Interviewer: The target is ribosome-binding factor A from Oenococcus oeni: MPKHAKSARLLRVEGTIQREISEILVKEVSDPRLKDVTITGIDMTPDFSIAYVYWTIYSDLASSGEKADAGLQAAKGLIKRQLARKMTTFKIPDLIFKRDTAIEYGDHIEQLIAKLNHESK

The starting nanobody, numbered sequentially, is: QVQLVESGGGLVQAGGSLRLSCAASGFIFSINLMAWFRRAPGKEREFVAAIVLVLGRTYYADSVKGRFTISRDHAKNTVSLQMNSLRPEDTAVYYCAAIRINRDPGGGVSATVYWGQGTRVTVSA

The two are predicted to dock like this:
Amino acid sequence: MPKHAKSARLLRVEGTIQREISEILVKEVSDPRLKDVTITGIDMTPDFSIAYVYWTIYSDLASSGEKADAGLQAAKGLIKRQLARKMTTFKIPDLIFKRDTAIEYGDHIEQLIAKLNHESK
Amino acid sequence: QVQLVESGGGLVQAGGSLRLSCAASGFIFSINLMAWFRRAPGKEREFVAAIVLVLGRTYYADSVKGRFTISRDHAKNTVSLQMNSLRPEDTAVYYCAAIRINRDPGGGVSATVYWGQGTRVTVSA
């Protein structure tokens, strides 16, 4: 378990941001490089100033990840503006997009399964 | 916040088949994997199968490979476990799990697991 458990409020804000960014990508962003991008998790700093936005892409093409990364960087301003319109009572954090290697690499998933199997003992 | 409802358990003869289903509801936006675990009487809970929801990649315990198939419903957050060629040693309570991966910017990874109440599978000789 992490040494510092996240507060209930922090977890709720992370979930809300994940939902809102996911909707913005579908409804407000037309960049074709982002068509198959899925947001898989948000990790916010406790002061709510930075949100690490984890993403993956459903594609067989290796170059799609590089294009998606570039597309997310290009769309960052639009995404933040749309978040501000949707979350009017909340100061929008800076967004740092990170490719989600935790779910993309089989080794990480196998290690996770092994931990869960061991812990269920 | 996340509710899991398993169904499809029952009594079946060895060599038979059953299909388990698990539906997740509630605050499901951050669920990354769904999985099946089982507990036989007097034994520890063991992993059976998992699927990474967004990627569709599957994982199986060696004891069920080739006989069990995990799949997801495209209506999302609903998974099934098709169990073929059942054996008496497959007798157990089968639990659905929904797994959220917690990512630490420093590289650490942990998980939050939501468990179902289980569905009983009995395989008679």

Designer: All structures and binding changes here are computed, reflecting a model's assessment of each variant's interface rather than any measurement.

Interviewer: The first design swaps the binder's leucine 55 to proline and arginine 103 to isoleucine. What happens?

Designer: Leu55 rests against target Glu104, while Arg103 meets target Tyr54 and forms a salt bridge with Asp100. Computed binding drops sharply, and the model finds no reliable placement. Losing the charge pair or distorting the loop with proline could each be responsible.

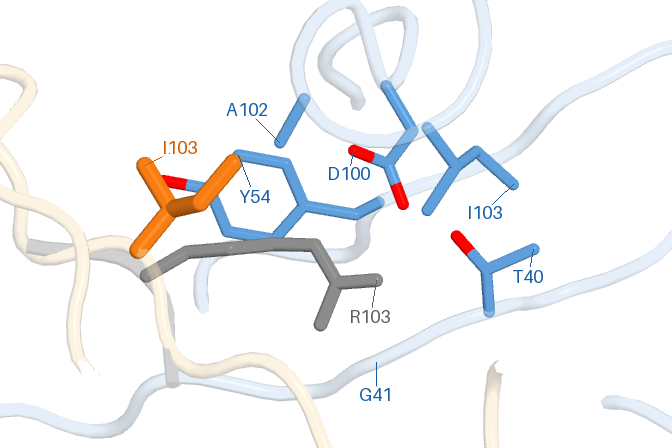
Arginine 103 to isoleucine, overlaid on the earlier pose, with the old side chain gray, the new one orange and target residues, including Tyr54 and Asp100, blue. In every panel, a dashed line is a polar contact in that particular model; the text goes by what most predictions agree on, which may be fewer bonds.

Interviewer: What about alanine 50 to serine with valine 52 to glycine?

Designer: Ala50 grazes target Ile113, and Val52 sits against target Ile109. This design ranks far lower, with no dependable pose. Together the swaps probably strip nonpolar cover from the target's last helix.

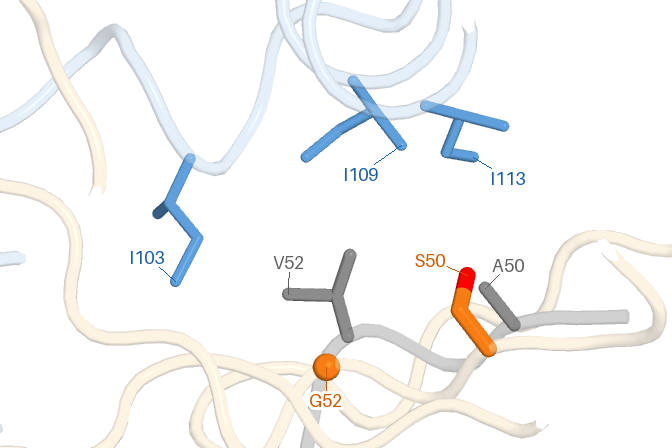
Valine 52 to glycine and alanine 50 to serine, near target Ile109 and Ile113.

Interviewer: And alanine 111 to leucine with valine 113 to isoleucine?

Designer: The originals touch target Leu112 and Leu116, respectively. Predicted affinity is lower. The new leucine reaches both target residues and the isoleucine retains Leu116, so the contacts don't explain the decline.

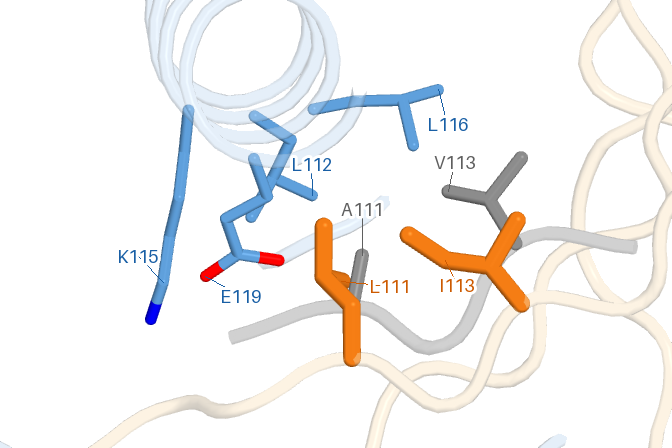
Alanine 111 to leucine and valine 113 to isoleucine, beside target Leu112 and Leu116.

Interviewer: How does tyrosine 59 to serine fare?

Designer: Tyr59 lies across target Ile109, Glu110 and Ile113. The swap is predicted to be damaging. Serine keeps no consistent contact, presumably being too short to replace the ring.

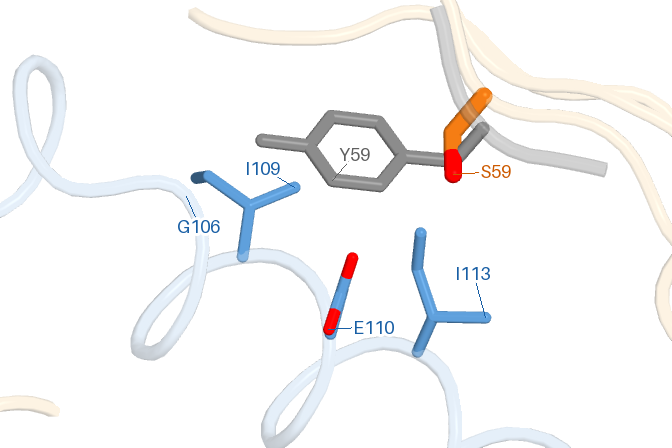
Tyrosine 59 to serine, facing target Ile109, Glu110 and Ile113.

Interviewer: Next come phenylalanine 29 to glutamate and valine 109 to tyrosine.

Designer: Phe29 leans on target Arg19, its backbone hydrogen-bonding to Gln18, while Val109 only brushes target Ala102 and Lys115. Computed binding goes up, making this the working design. Glu29 keeps the backbone bond and touches target Gly15. Tyr109 hydrogen-bonds to target Thr101 and the Ala102 backbone, and lies against His108. Its longer reach may be what helps, though neither swap is isolated.

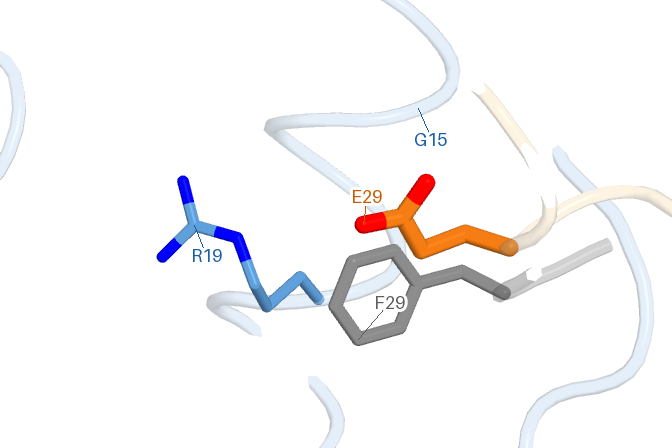
Phenylalanine 29 to glutamate, near target Gly15 and Arg19.

Interviewer: From there, what does threonine 112 to tyrosine do?

Designer: Thr112 scarcely reaches target His4. The variant ranks higher and becomes the working design. Tyr112 nestles against target Met1, Pro2 and Leu11 and hydrogen-bonds to the Lys6 backbone, while binder Arg100 gains a salt bridge with target Glu14. A large ring with a polar tip seems to suit the target's N-terminal segment, despite some contacts lost elsewhere.

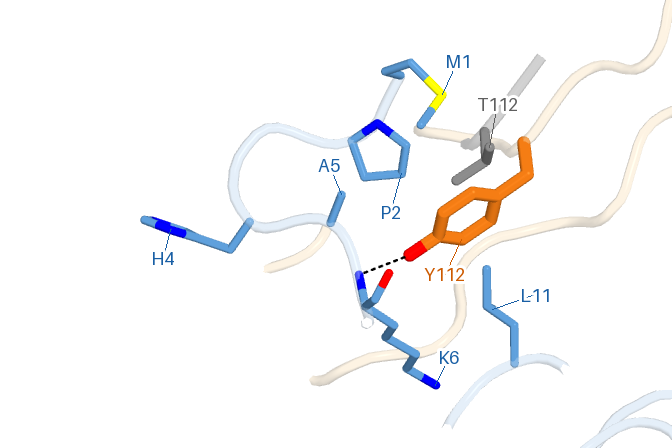
Threonine 112 to tyrosine, among target Met1, Pro2, Lys6 and Leu11.

Interviewer: Then glutamate 29 back to phenylalanine, with serine 30 to valine?

Designer: Glu29 by now has a salt bridge with target Arg19, and Ser30 lightly touches target Gln18. Predicted affinity is higher, so both swaps are kept. Phe29 covers target Gly15 and Arg19, preserving the backbone bond, while Val30 only skims Gly15 and Gln18. Nonpolar surface may serve this loop better than the charge pair.

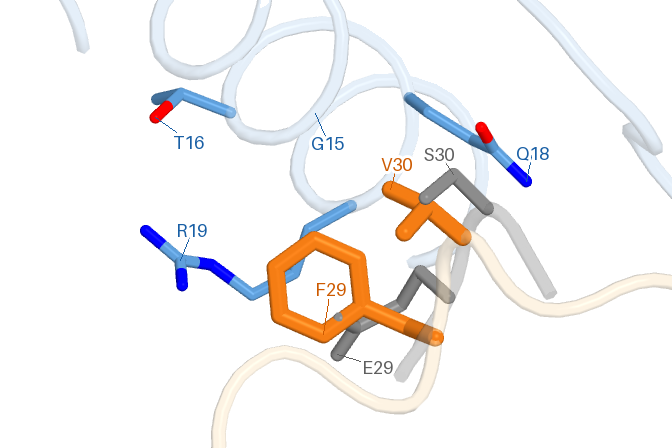
Glutamate 29 to phenylalanine and serine 30 to valine, near target Gly15, Gln18 and Arg19.

Interviewer: What about glycine 107 to aspartate and serine 110 to threonine?

Designer: Gly107 grazes target Lys115, and Ser110 rests on target Pro2. The pair is predicted to be tolerated, with no clear change, so the working design stays. Asp107 hydrogen-bonds to the target's Lys3 backbone and Thr110 retains Pro2, but binder Tyr109 loses contacts, perhaps cancelling any gain.

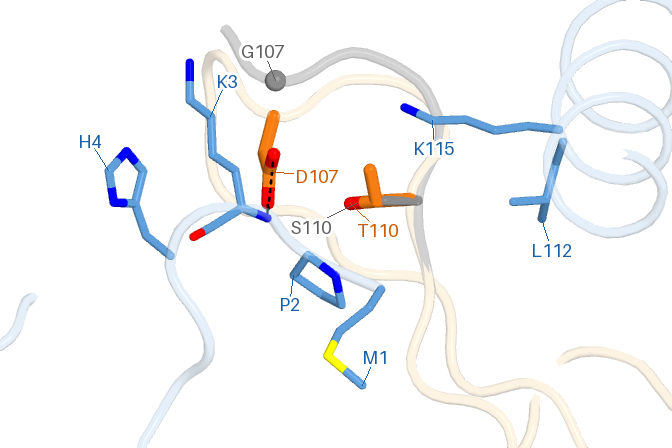
Serine 110 to threonine and glycine 107 to aspartate, near target Pro2, Lys3 and Lys115.

Interviewer: Suppose serine 110 to threonine comes with valine 30 to serine instead.

Designer: Ser110 again starts on target Pro2, with Val30 at the edge of target Gly15 and Gln18. This scores below the working design. Ser30 hydrogen-bonds to Gln18, but Thr110 loses steady contact. Threonine's tolerance in the previous pairing hints that Val30 matters, without proving it.

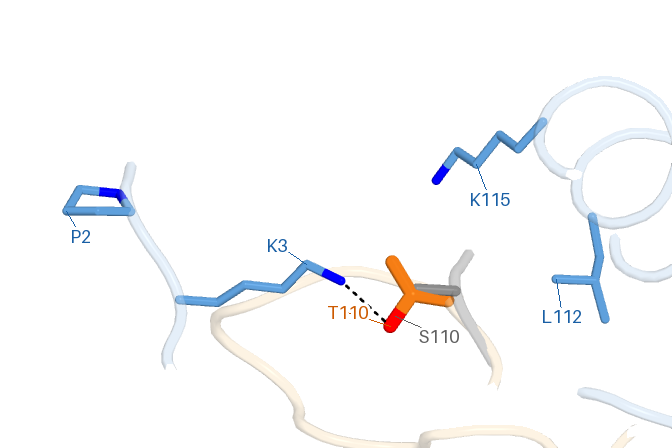
Serine 110 to threonine, near target Pro2 and Lys3.

Interviewer: And valine 52 to aspartate with arginine 100 to tyrosine?

Designer: Val52 covers target Ile109, while Arg100 bonds to the target's Leu11 backbone and pairs with Glu14. Computed binding falls steeply. The pose shifts, leaving both new residues with only glancing contacts. A charge beside a hydrophobic patch and a broken salt bridge are both plausible causes.

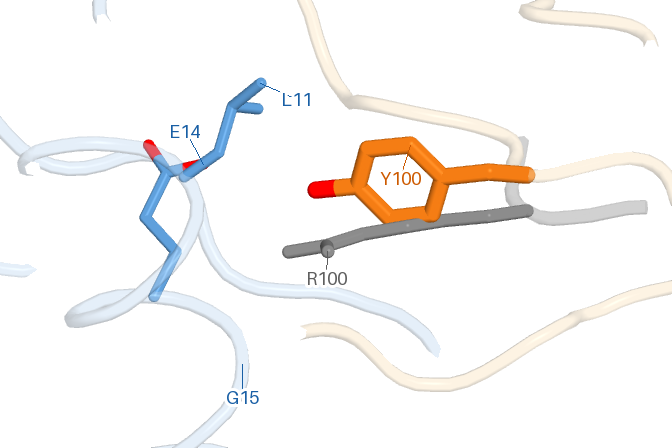
Arginine 100 to tyrosine, beside target Leu11 and Glu14.

Interviewer: What does asparagine 32 to tyrosine do alone?

Designer: Asn32 hydrogen-bonds to the backbone of target Thr40. The swap is predicted to be severely damaging. Tyr32 meets target Ile103, His108 and Ile109, but the binder moves and its Phe27 and Phe29 lose contacts. The ring is probably too bulky for a site suited to a small amide.

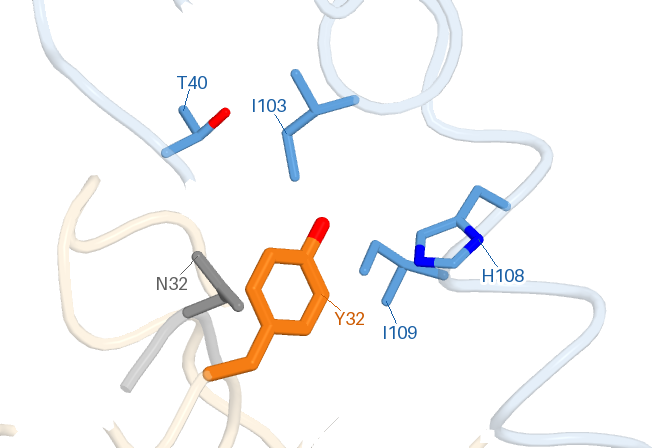
Asparagine 32 to tyrosine, among target Thr40, Ile103, His108 and Ile109.

Interviewer: Next are alanine 111 to serine and tyrosine 112 to threonine.

Designer: Ala111 shares a backbone hydrogen bond with target Met1, and Tyr112 engages target Pro2, Ala5, Lys6 and Leu11. The design ranks lower. Ser111 merely brushes target Leu112 and Leu116, and Thr112 hardly reaches Leu11, consistent with the ring securing the target's N-terminus.

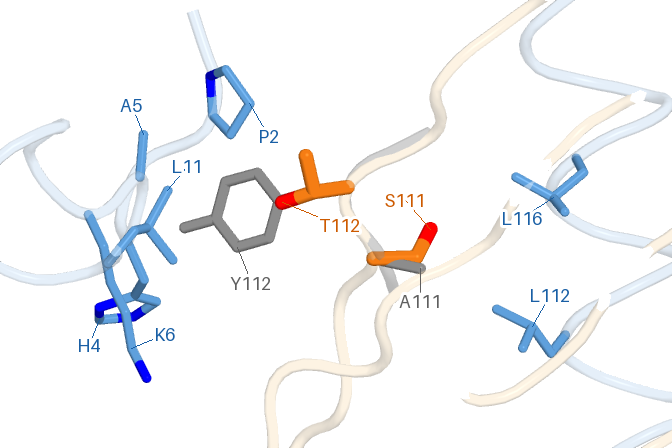
Tyrosine 112 to threonine and alanine 111 to serine, near target Pro2, Leu11 and Leu112.

Interviewer: How about leucine 55 to aspartate with arginine 57 to asparagine?

Designer: Leu55 now sits against target Ile103, and Arg57 hydrogen-bonds to the target backbone at Ile103 and Glu104. Predicted affinity is much lower. Asp55 only grazes target Tyr58, and Asn57 makes no lasting contact. Asparagine likely lacks the reach, and aspartate may be unwelcome near Glu104.

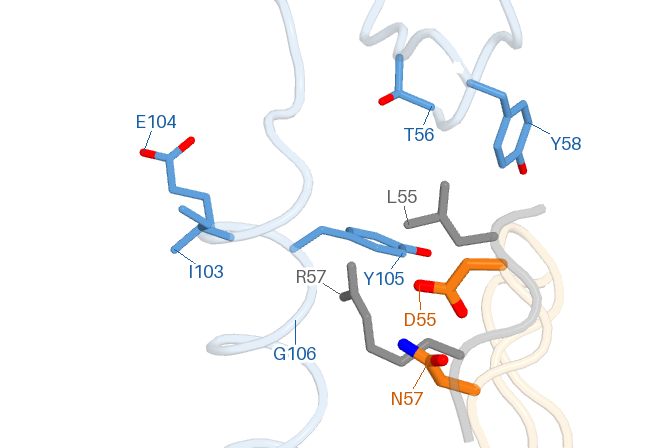
Leucine 55 to aspartate and arginine 57 to asparagine, near target Tyr58, Ile103 and Glu104.

Interviewer: And isoleucine 28 to threonine with tyrosine 112 to threonine?

Designer: Ile28 has no regular partner, whereas Tyr112 holds the target's N-terminal segment. This scores far below the working design. Thr28 skims target Leu11 and Arg12, Thr112 disengages, and binder Phe27 and Phe29 lose contacts. Disturbing their loop may compound the loss of tyrosine.

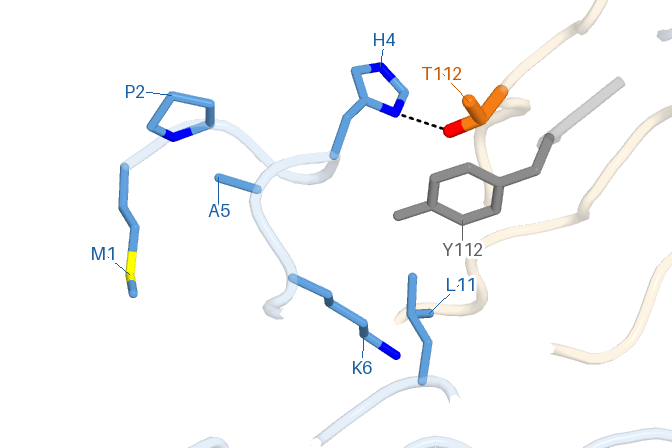
Tyrosine 112 to threonine, near target Pro2, Ala5, Lys6 and Leu11.

Interviewer: What if leucine 55 to phenylalanine accompanies tyrosine 112 to threonine?

Designer: Leu55 starts against target Ile103, and Tyr112 against that same N-terminal segment. Computed binding goes down. Phe55 spreads over target Thr56, Tyr58, Ile103 and Glu104, but Thr112 has no steady partner. The broader contact apparently cannot make up for the missing tyrosine.

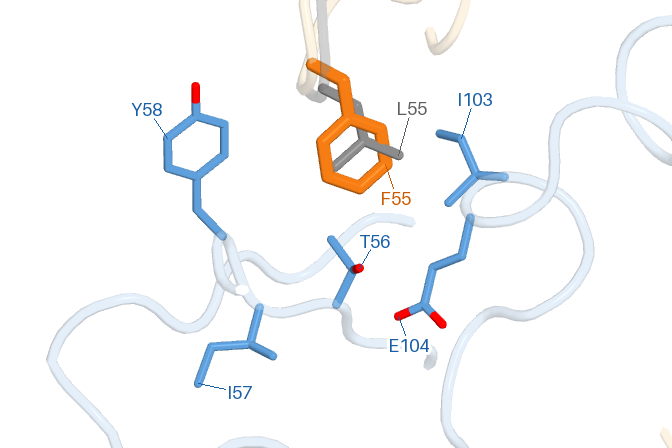
Leucine 55 to phenylalanine, among target Thr56, Tyr58, Ile103 and Glu104.

Interviewer: Then leucine 55 to asparagine with tyrosine 59 to leucine?

Designer: Leu55 touches target Ile103, and Tyr59 spans target Ile109, Glu110 and Ile113. The pair ranks lower. Asn55 meets target Tyr58 instead, and Leu59 keeps only Glu110. Losing contact with those isoleucines is the likely cost.

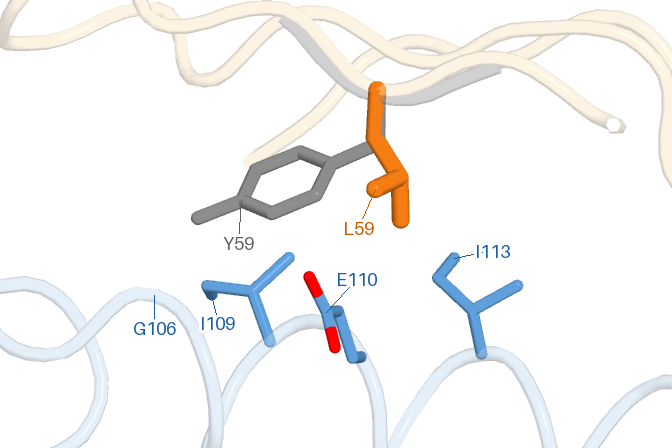
Tyrosine 59 to leucine, facing target Ile109, Glu110 and Ile113.

Interviewer: What about arginine 103 to threonine?

Designer: Arg103 bonds to the target's Thr40 backbone, rests on Tyr54 and pairs with Asp100. Predicted affinity is far lower. Thr103 still touches Tyr54 and hydrogen-bonds to Asp100, but the salt bridge and backbone bond disappear, suggesting that arginine's charge and length matter.

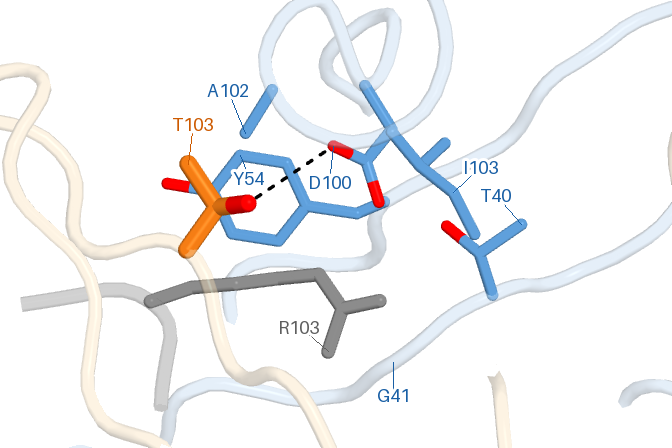
Arginine 103 to threonine, near target Thr40, Tyr54 and Asp100.

Interviewer: Which design ranks highest overall?

Designer: The one carrying serine 30 to valine, valine 109 to tyrosine and threonine 112 to tyrosine, with Phe29 restored. It ranks far above the start, with a confidently predicted interface: QVQLVESGGGLVQAGGSLRLSCAASGFIFVINLMAWFRRAPGKEREFVAAIVLVLGRTYYADSVKGRFTISRDHAKNTVSLQMNSLRPEDTAVYYCAAIRINRDPGGGYSAYVYWGQGTRVTVSA

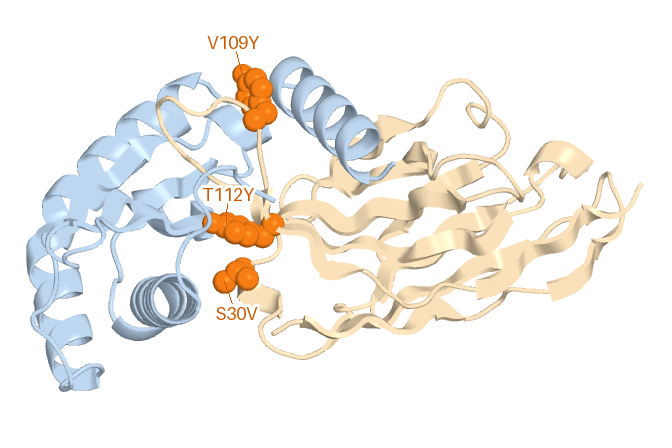
The final complex, with the target pale blue, the binder pale orange and side chains that differ from the start as orange spheres.

Interviewer: So what does this target want from a binder?

Designer: The predictions favor nonpolar cover along its last helix: binder Val52 and Tyr59 on target Ile109, Tyr59 also on Ile113, and binder Val113 on target Leu116. They favor tyrosine at binder position 112, against the target's N-terminal segment. Binder Tyr109 beside target His108, and binder Phe29 and Val30 near target Gln18, also look useful, though that evidence comes from paired swaps.

Among polar binder residues, single swaps support a compact Asn32 at the target's Thr40 backbone and a long, positive Arg103 at target Asp100. Paired swaps suggest keeping binder Arg57 and Arg100 too. The predictions discourage a bulky ring at binder position 32, shrinking 59, 103 or 112, and, less certainly, acids at 52 or 55 or enlarging 111 and 113 together. Extra contacts alone do not ensure higher computed binding.